# Substitutions in a minibinder against a MarR-type HTH protein

The binder covered a mostly helical surface of an HTH marR-type domain-containing protein from Sphaerotilaceae, where leucines and an alanine lay among arginines and acidic side chains. The 64-residue minibinder met this surface with two helices and the loop between them.

Target sequence: MTEDARRGRAGNSPQRVDAAASRSAPRSLASPGALFGSPEFLFRRAHQLAVAAFSESCRHLDLTPSQYAVLFMLREVGDASQNELGRMVALDRSTTSVVLRSLSERRLVREHADPTDLRKKRLRLSDAGRLLLGEAERLCASSSRQLLDTLGQEKAAQLLDLLVELSNGARPQGPG

Starting binder sequence: SDELEEFIEYMAEFVAENPSKEDLPEAIKVFDSIFKHYVKKSSYSEKDNEAVKAYKDIIKALEK

Here is the predicted structure of the unmutated complex.
């Protein structure tokens, strides 16, 4: 029975100084401000907030934002290949495959052969998928509005407009 | 309870769209899961009796 020891743990504990120590931190405090002001950190933090808001509203549906996006796009386009879906919802190929397998195992999407190439699969909503999507959409309308409430309506609209511009990038063809 | 009533109205609209019989077993599982969530979340009251009856009637109709 050794009870002396322990070191080790690790000890460490600590720093639960939280990120919240900077939650209302003065802007003049820059350390670790280069990270907290970086696009990489800010987008990841915003994504975490969006996922948390979605999950709070839709946890009882057992549905993730990526699954929701895939169901949503299938309703909009009727059917699509896996590659088309991944591009439309901004997911890489492996993530798209995992999402589609999960949805297929729940019978929320169905596969059928591509009539022009039987080796390819096309996907569409089942009626169960359409049902679940409609309920999630009702809940998400409220959740999306609440996510940005702290900014107020004007700033929330500006933020979304800027994110749309960023996502579209420079126009592929000059307007001129 | 308002959420339960809204869900029951959504169910009725979905059924009116004439869903495929092949999908009915999975659709009914989804309905049941959502229904149980809203019943548990609501502080059950006499208003909820009509919504619960409507739910059961819709499920019976789908299972025929």
């Amino acid at each position: 029975m050794t009870e002396d020891a322990r070191r080790g743990r690790a000890g460490n504990s600590p720093q639960r100084v939280d990120a919240a120590a900077s939650r209302s931190a003065p802007r003049s405090l820059a350390s670790p401000g280069a990270l907290f002001g970086s696009p990489e950190f800010l987008f990841r933090r915003a994504h975490q907030l969006a996922v948390a808001a979605f999950s709070e509203s839709c946890r009882h549906l057992d549905l993730t934002p990526s699954q929701y996006a895939v169901l949503f796009m299938l309703r909009e386009v009727g059917d699509a290949s896996q590659n088309e879906l991944g591009r439309m919802v901004a997911l890489d190929r492996s993530t798209t495959s995992v999402v589609l397998r999960s949805l297929s195992e729940r019978r929320l999407v169905r596969e059928h052969a591509d009539p022009t190439d039987l080796r390819k699969k096309r996907l569409r909503l089942s009626d169960a998928g359409r049902l679940l999507l409609g309920e999630a959409e009702r809940l998400c309308a409220s959740s999306s509005r609440q996510l940005l409430d702290t900014l107020g309506q004007e700033k929330a609209a500006q933020l979304l407009d800027l994110l749309v511009e960023l996502s579209n990038g420079a126009r592929p063809q000059g307007p001129g | 309870s308002d959420e339960l009533e809204e869900f029951i109205e959504y169910m009725a609209e979905f059924v009116a769209e004439n869903p495929s019989k092949e999908d009915l077993p999975e659709a009914i599982k989804v309905f049941d899961s959502i229904f149980k969530h809203y019943v548990k979340k609501s502080s059950y009251s006499e208003k909820d009796n009509e919504a619960v009856k409507a739910y059961k009637d819709i499920i019976k109709a789908l299972e025929k």

All structures and outcomes here were computed by structure prediction and interface scoring, and none was confirmed by experiment. Each substitution was made in, and compared with, the parent sequence, meaning the best design up to that point.

## p.Tyr10Lys

The substitution p.Tyr10Lys, in helix 1, was expected to reduce affinity. Tyrosine had rested against target Leu131, Gly134 and Glu135 and hydrogen-bonded to the Leu131 backbone. The lysine design could not be placed reliably, so its contacts offered no explanation.

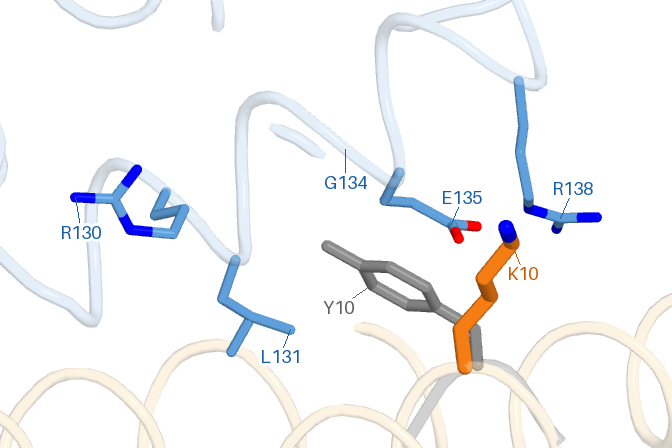
The p.Tyr10Lys design overlaid on the parent's pose near target Leu131, Gly134 and Glu135, with the old side chain gray, the new one orange and target residues blue. Each close-up shows one of several predicted models, with close polar atoms joined by dashes; the description keeps to bonds found in a majority of the models.

## p.Val30Tyr

Predicted affinity increased with p.Val30Tyr, in helix 2. Valine had touched target Leu131 and Leu132, whereas tyrosine reached Leu108, Ala128 and Leu132 and hydrogen-bonded to the Arg106 backbone. A larger side chain probably filled this nonpolar patch better. This design became the parent sequence.

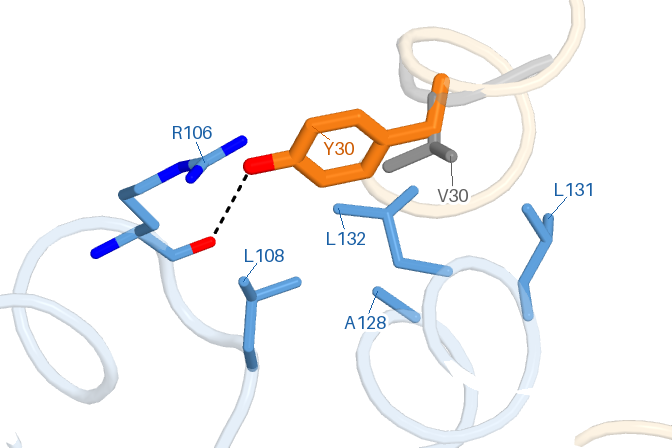
The p.Val30Tyr site with target Arg106, Leu108, Ala128, Leu131 and Leu132.

## p.Glu26Gln

In helix 2, p.Glu26Gln came out ahead in the prediction and was carried forward. Both side chains lay against target Arg107 and Ala128, so the contacts did not explain the gain. A neutral amide may have been easier to bury partly than a carboxylate.

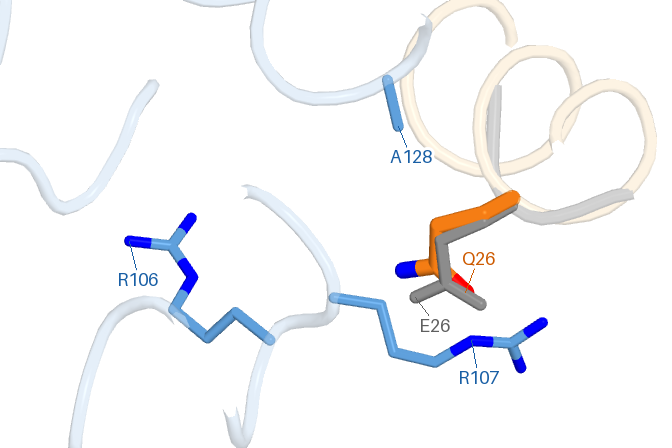
The p.Glu26Gln site with target Arg106, Arg107 and Ala128.

## p.Glu17Lys

The helix 1 charge reversal p.Glu17Lys was inferior by the score. Glutamate had formed a salt bridge with target Arg130, while lysine found no lasting partner. Losing that attraction and placing a positive charge near arginine probably accounted for the decline.

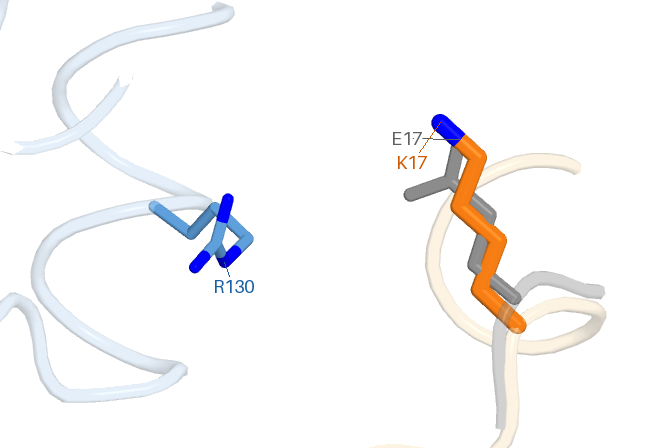
The p.Glu17Lys site beside target Arg130.

## p.Ala27Val

The substitution p.Ala27Val, in helix 2, was expected to enhance affinity and joined the parent sequence. Alanine had only grazed target Ala128 and Leu131; valine settled against both and against Asp127, apparently filling spare room. Binder Tyr30 gained contact with target Leu131 but lost its bond to the Arg106 backbone, and binder Asp23 parted from target Ser126.

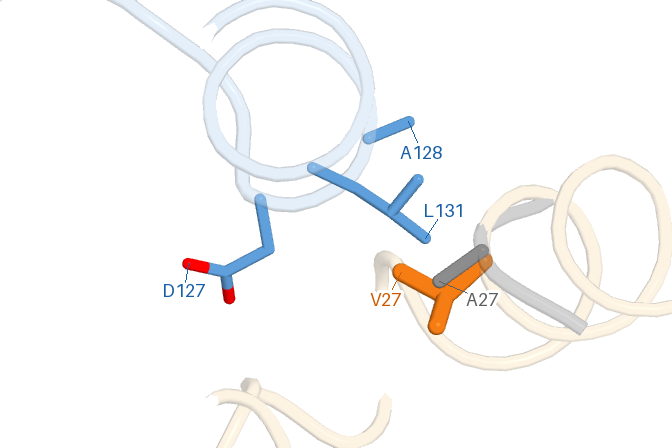
The p.Ala27Val site with target Asp127, Ala128 and Leu131.

## p.Phe14His

Predicted affinity decreased sharply with p.Phe14His, in helix 1. Phenylalanine had spanned target Asp127, Arg130 and Leu131, but histidine kept only Leu131. Binder Tyr30 and Ile34 also lost packing, despite new hydrogen bonds elsewhere. The smaller, more polar ring seemed a poor cover for this surface.

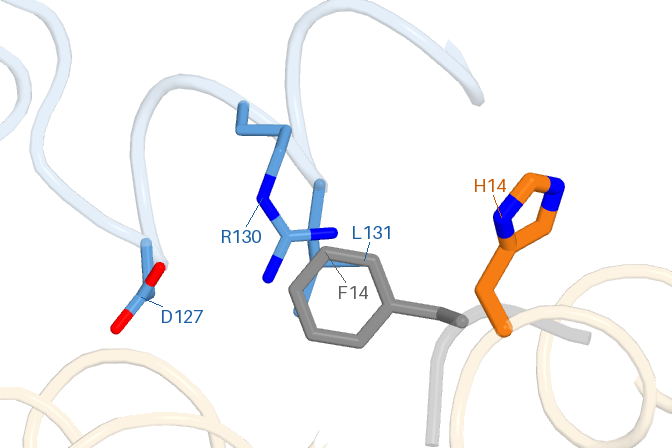
The p.Phe14His site with target Asp127, Arg130 and Leu131.

## p.Pro19Val

The loop substitution p.Pro19Val left predicted affinity about the same and was not kept. Valine touched target Asp127 as proline had, suggesting that proline's rigidity was dispensable. The backbone of binder Asn18 gained a hydrogen bond to target Arg130, while binder Phe14 lost contact with Asp127.

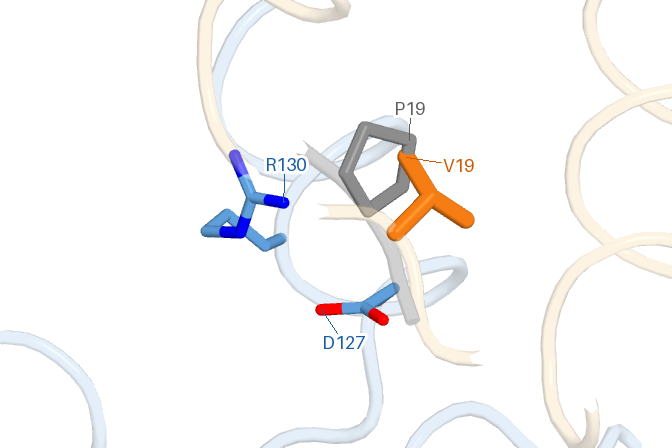
The p.Pro19Val site with target Asp127 and Arg130.

## p.Phe31Ile

In helix 2, p.Phe31Ile came out about level in the prediction. Either side chain met target Leu131, so an aliphatic group appeared to serve as well as a ring. That leucine gained contact with binder Tyr10 and lost it with Val27 and Tyr30. Phe31 stayed.

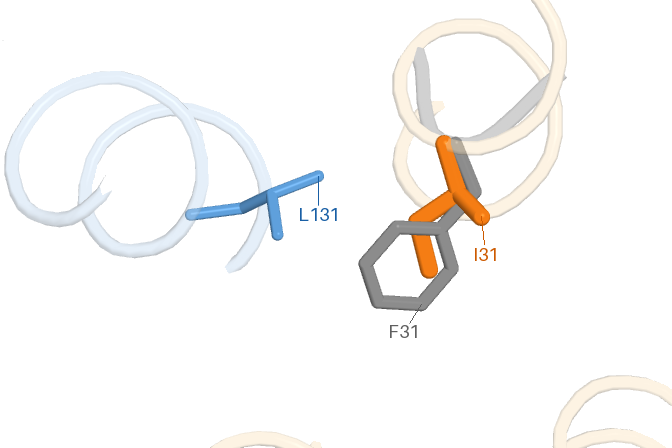
The p.Phe31Ile site beside target Leu131.

## p.Glu6Gln

Little change in affinity was expected from p.Glu6Gln, in helix 1, and it was not adopted. The salt bridge to target Arg138 became a hydrogen bond, suggesting that the charge here contributed little.

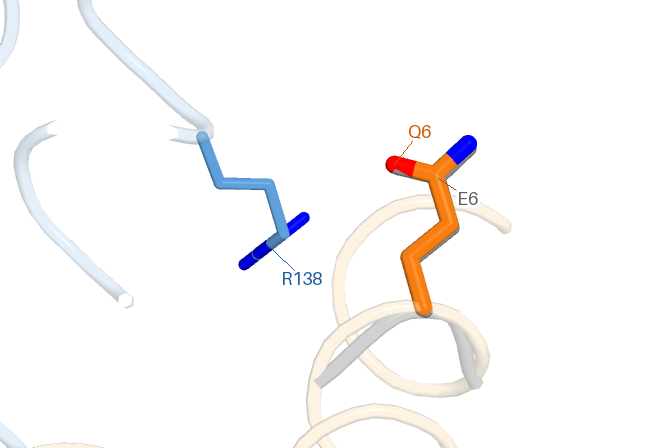
The p.Glu6Gln site beside target Arg138.

## p.Tyr10Phe

By the score, p.Tyr10Phe roughly matched the parent sequence, which stayed unchanged. Removing the hydroxyl removed hydrogen bonding to the target backbone, but the ring lay against target Leu131, Gly134 and Glu135. The hydroxyl therefore seemed optional.

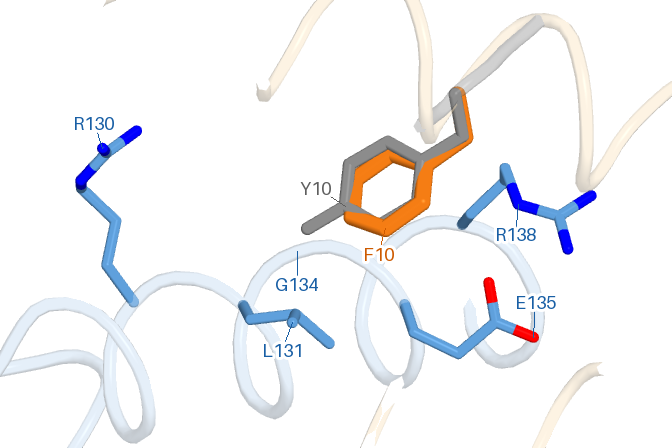
The p.Tyr10Phe site with target Leu131, Gly134, Glu135 and Arg138.

## p.Phe14Tyr

The p.Phe14Tyr design came out behind in the prediction. Tyrosine still touched target Arg130 and Leu131 and hydrogen-bonded to the Asp127 backbone. Although other polar contacts formed, binder Glu17 lost its salt bridge, and binder Pro19 and the Ser20 backbone lost their contacts with Asp127. Accommodating the hydroxyl may have displaced these neighbours.

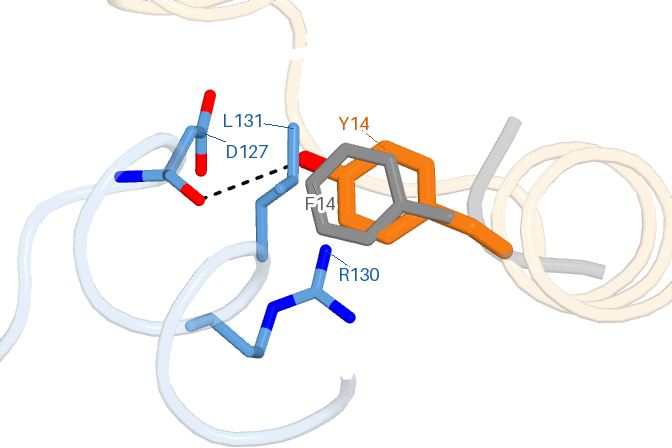
The p.Phe14Tyr site with target Asp127, Arg130 and Leu131.

## p.Asp23Tyr

Early in helix 2, p.Asp23Tyr was expected to reduce affinity. Aspartate had made a salt bridge with target Arg110 and a hydrogen bond to the backbone of target Asp127, despite that residue's like charge. Tyrosine instead leaned on target Arg107, Arg110 and Ser126, which apparently did not repay the lost polar interactions.

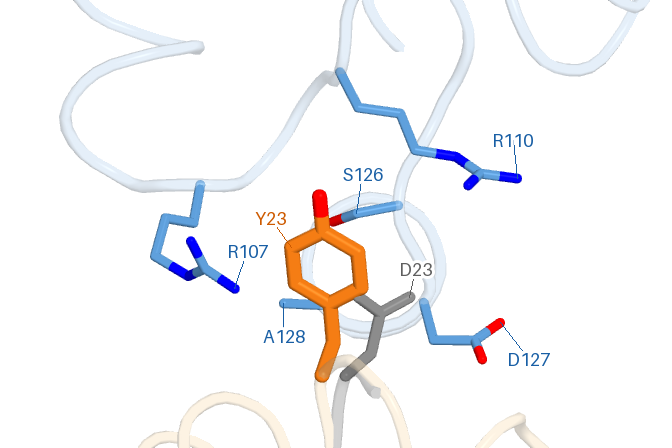
The p.Asp23Tyr site with target Arg107, Arg110, Ser126 and Asp127.

## p.Glu6Asp

Predicted affinity held roughly steady with p.Glu6Asp. The shorter acid scarcely reached target Arg138, again suggesting that this salt bridge mattered little. The parent sequence retained Glu6.

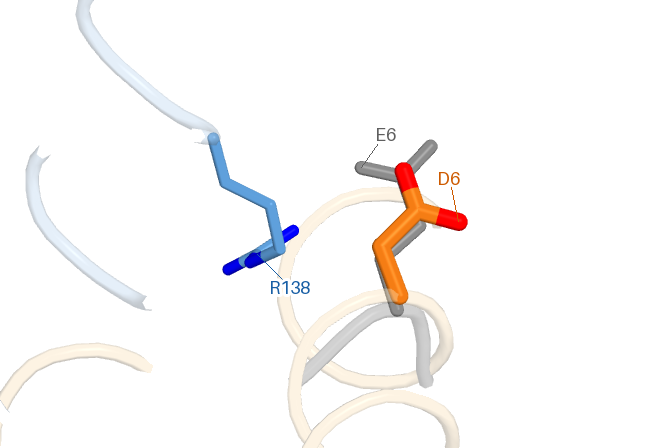
The p.Glu6Asp site beside target Arg138.

## p.Phe14Glu

The p.Phe14Glu design was far inferior by the score. Glutamate paired with target Arg130, but binder Glu17 lost its own bridge to that arginine. The ring's packing vanished, and binder Tyr30 also left target Leu131. An exchanged ion pair seemingly could not replace nonpolar coverage.

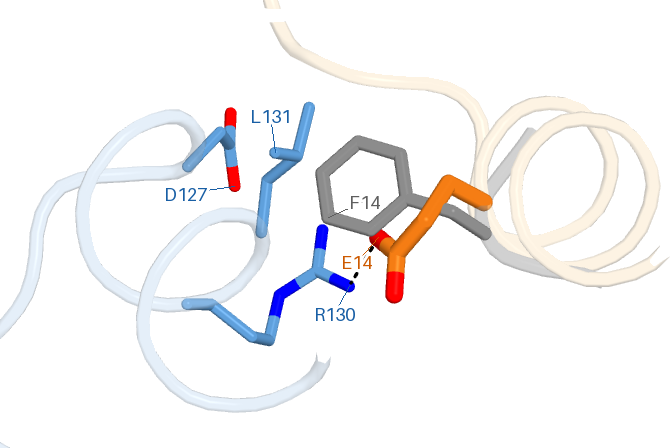
The p.Phe14Glu site with target Asp127, Arg130 and Leu131.

## p.Tyr30Ile

With p.Tyr30Ile, expected affinity was essentially unchanged, and Tyr30 stayed. Isoleucine kept target Ala128 and Leu131 but gave up Leu108, Leu132 and the hydrogen bond to Arg106, while binder Tyr10 gained packing against Leu131. The earlier gain over valine may thus have reflected nonpolar bulk more than hydrogen bonding, although the parent sequence had since changed.

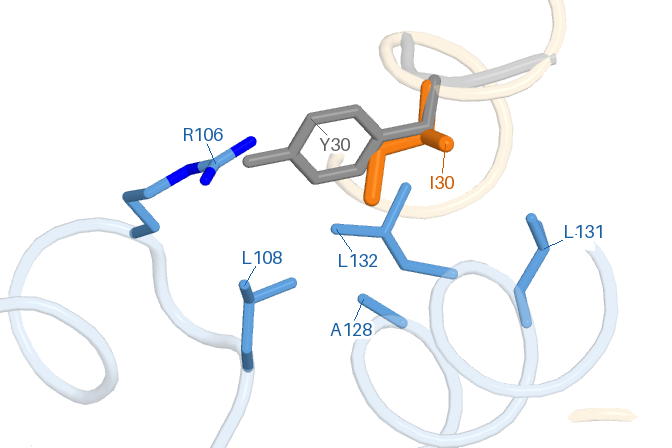
The p.Tyr30Ile site with target Arg106, Leu108, Ala128, Leu131 and Leu132.

## p.Glu22His

Near the start of helix 2, p.Glu22His came out neither clearly ahead nor behind in the prediction and was set aside. Glutamate's salt bridge to target Arg110 gave way to glancing contact with Arg107 and Arg110. Binder Asp23, which also paired with Arg110, may have sufficed.

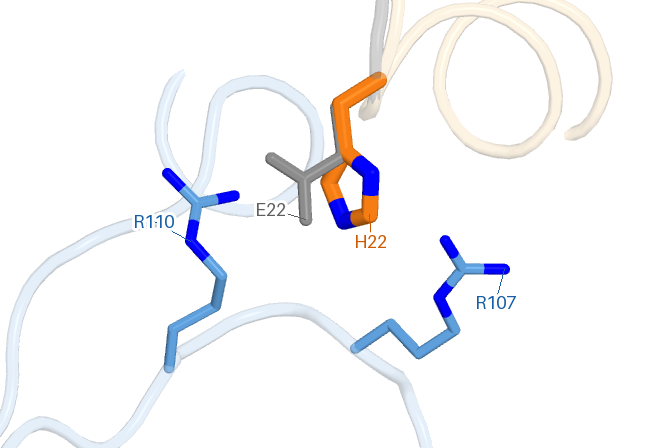
The p.Glu22His site with target Arg107 and Arg110.

## p.Tyr10Arg

The p.Tyr10Arg design was about equal by the score and was not carried forward. Arginine traded tyrosine's backbone hydrogen bonding for a salt bridge to target Glu135 and lay against the like-charged Arg138. Binder Glu6 lost its salt bridge, and binder Tyr30 and Ile34 lost some packing. Gains and losses may have balanced, though the contacts did not show why lysine had fared worse in the starting sequence.

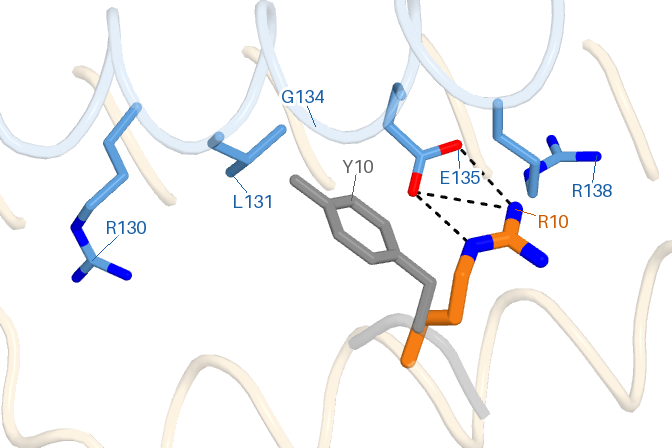
The p.Tyr10Arg site with target Leu131, Gly134, Glu135 and Arg138.

## The resulting design

The best design combined p.Glu26Gln, p.Ala27Val and p.Val30Tyr. It came out far ahead of the starting sequence in the prediction, and its interface was modelled with confidence.

Final binder sequence: SDELEEFIEYMAEFVAENPSKEDLPQVIKYFDSIFKHYVKKSSYSEKDNEAVKAYKDIIKALEK

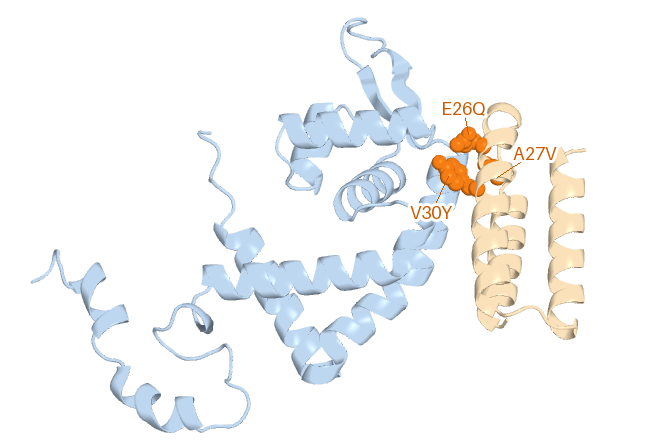
The whole final complex, with the target pale blue, the binder pale orange and the substituted side chains Gln26, Val27 and Tyr30 as orange spheres.

## What the predictions favored

The predictions favored close nonpolar coverage around target Ala128 and Leu131. On the binder, this meant phenylalanine at position 14, valine over alanine at 27, tyrosine or isoleucine at 30, and phenylalanine or isoleucine at 31. Around that core, they favored glutamate at 17 facing target Arg130, aspartate at 23 facing target Arg110, and glutamine over glutamate at 26.

Binder positions 6, 19 and 22 tolerated the substitutions tried, and position 10 accepted phenylalanine or arginine. The changes to avoid were more polar side chains at 14, especially histidine and glutamate, along with lysine at 10 or 17 and tyrosine at 23.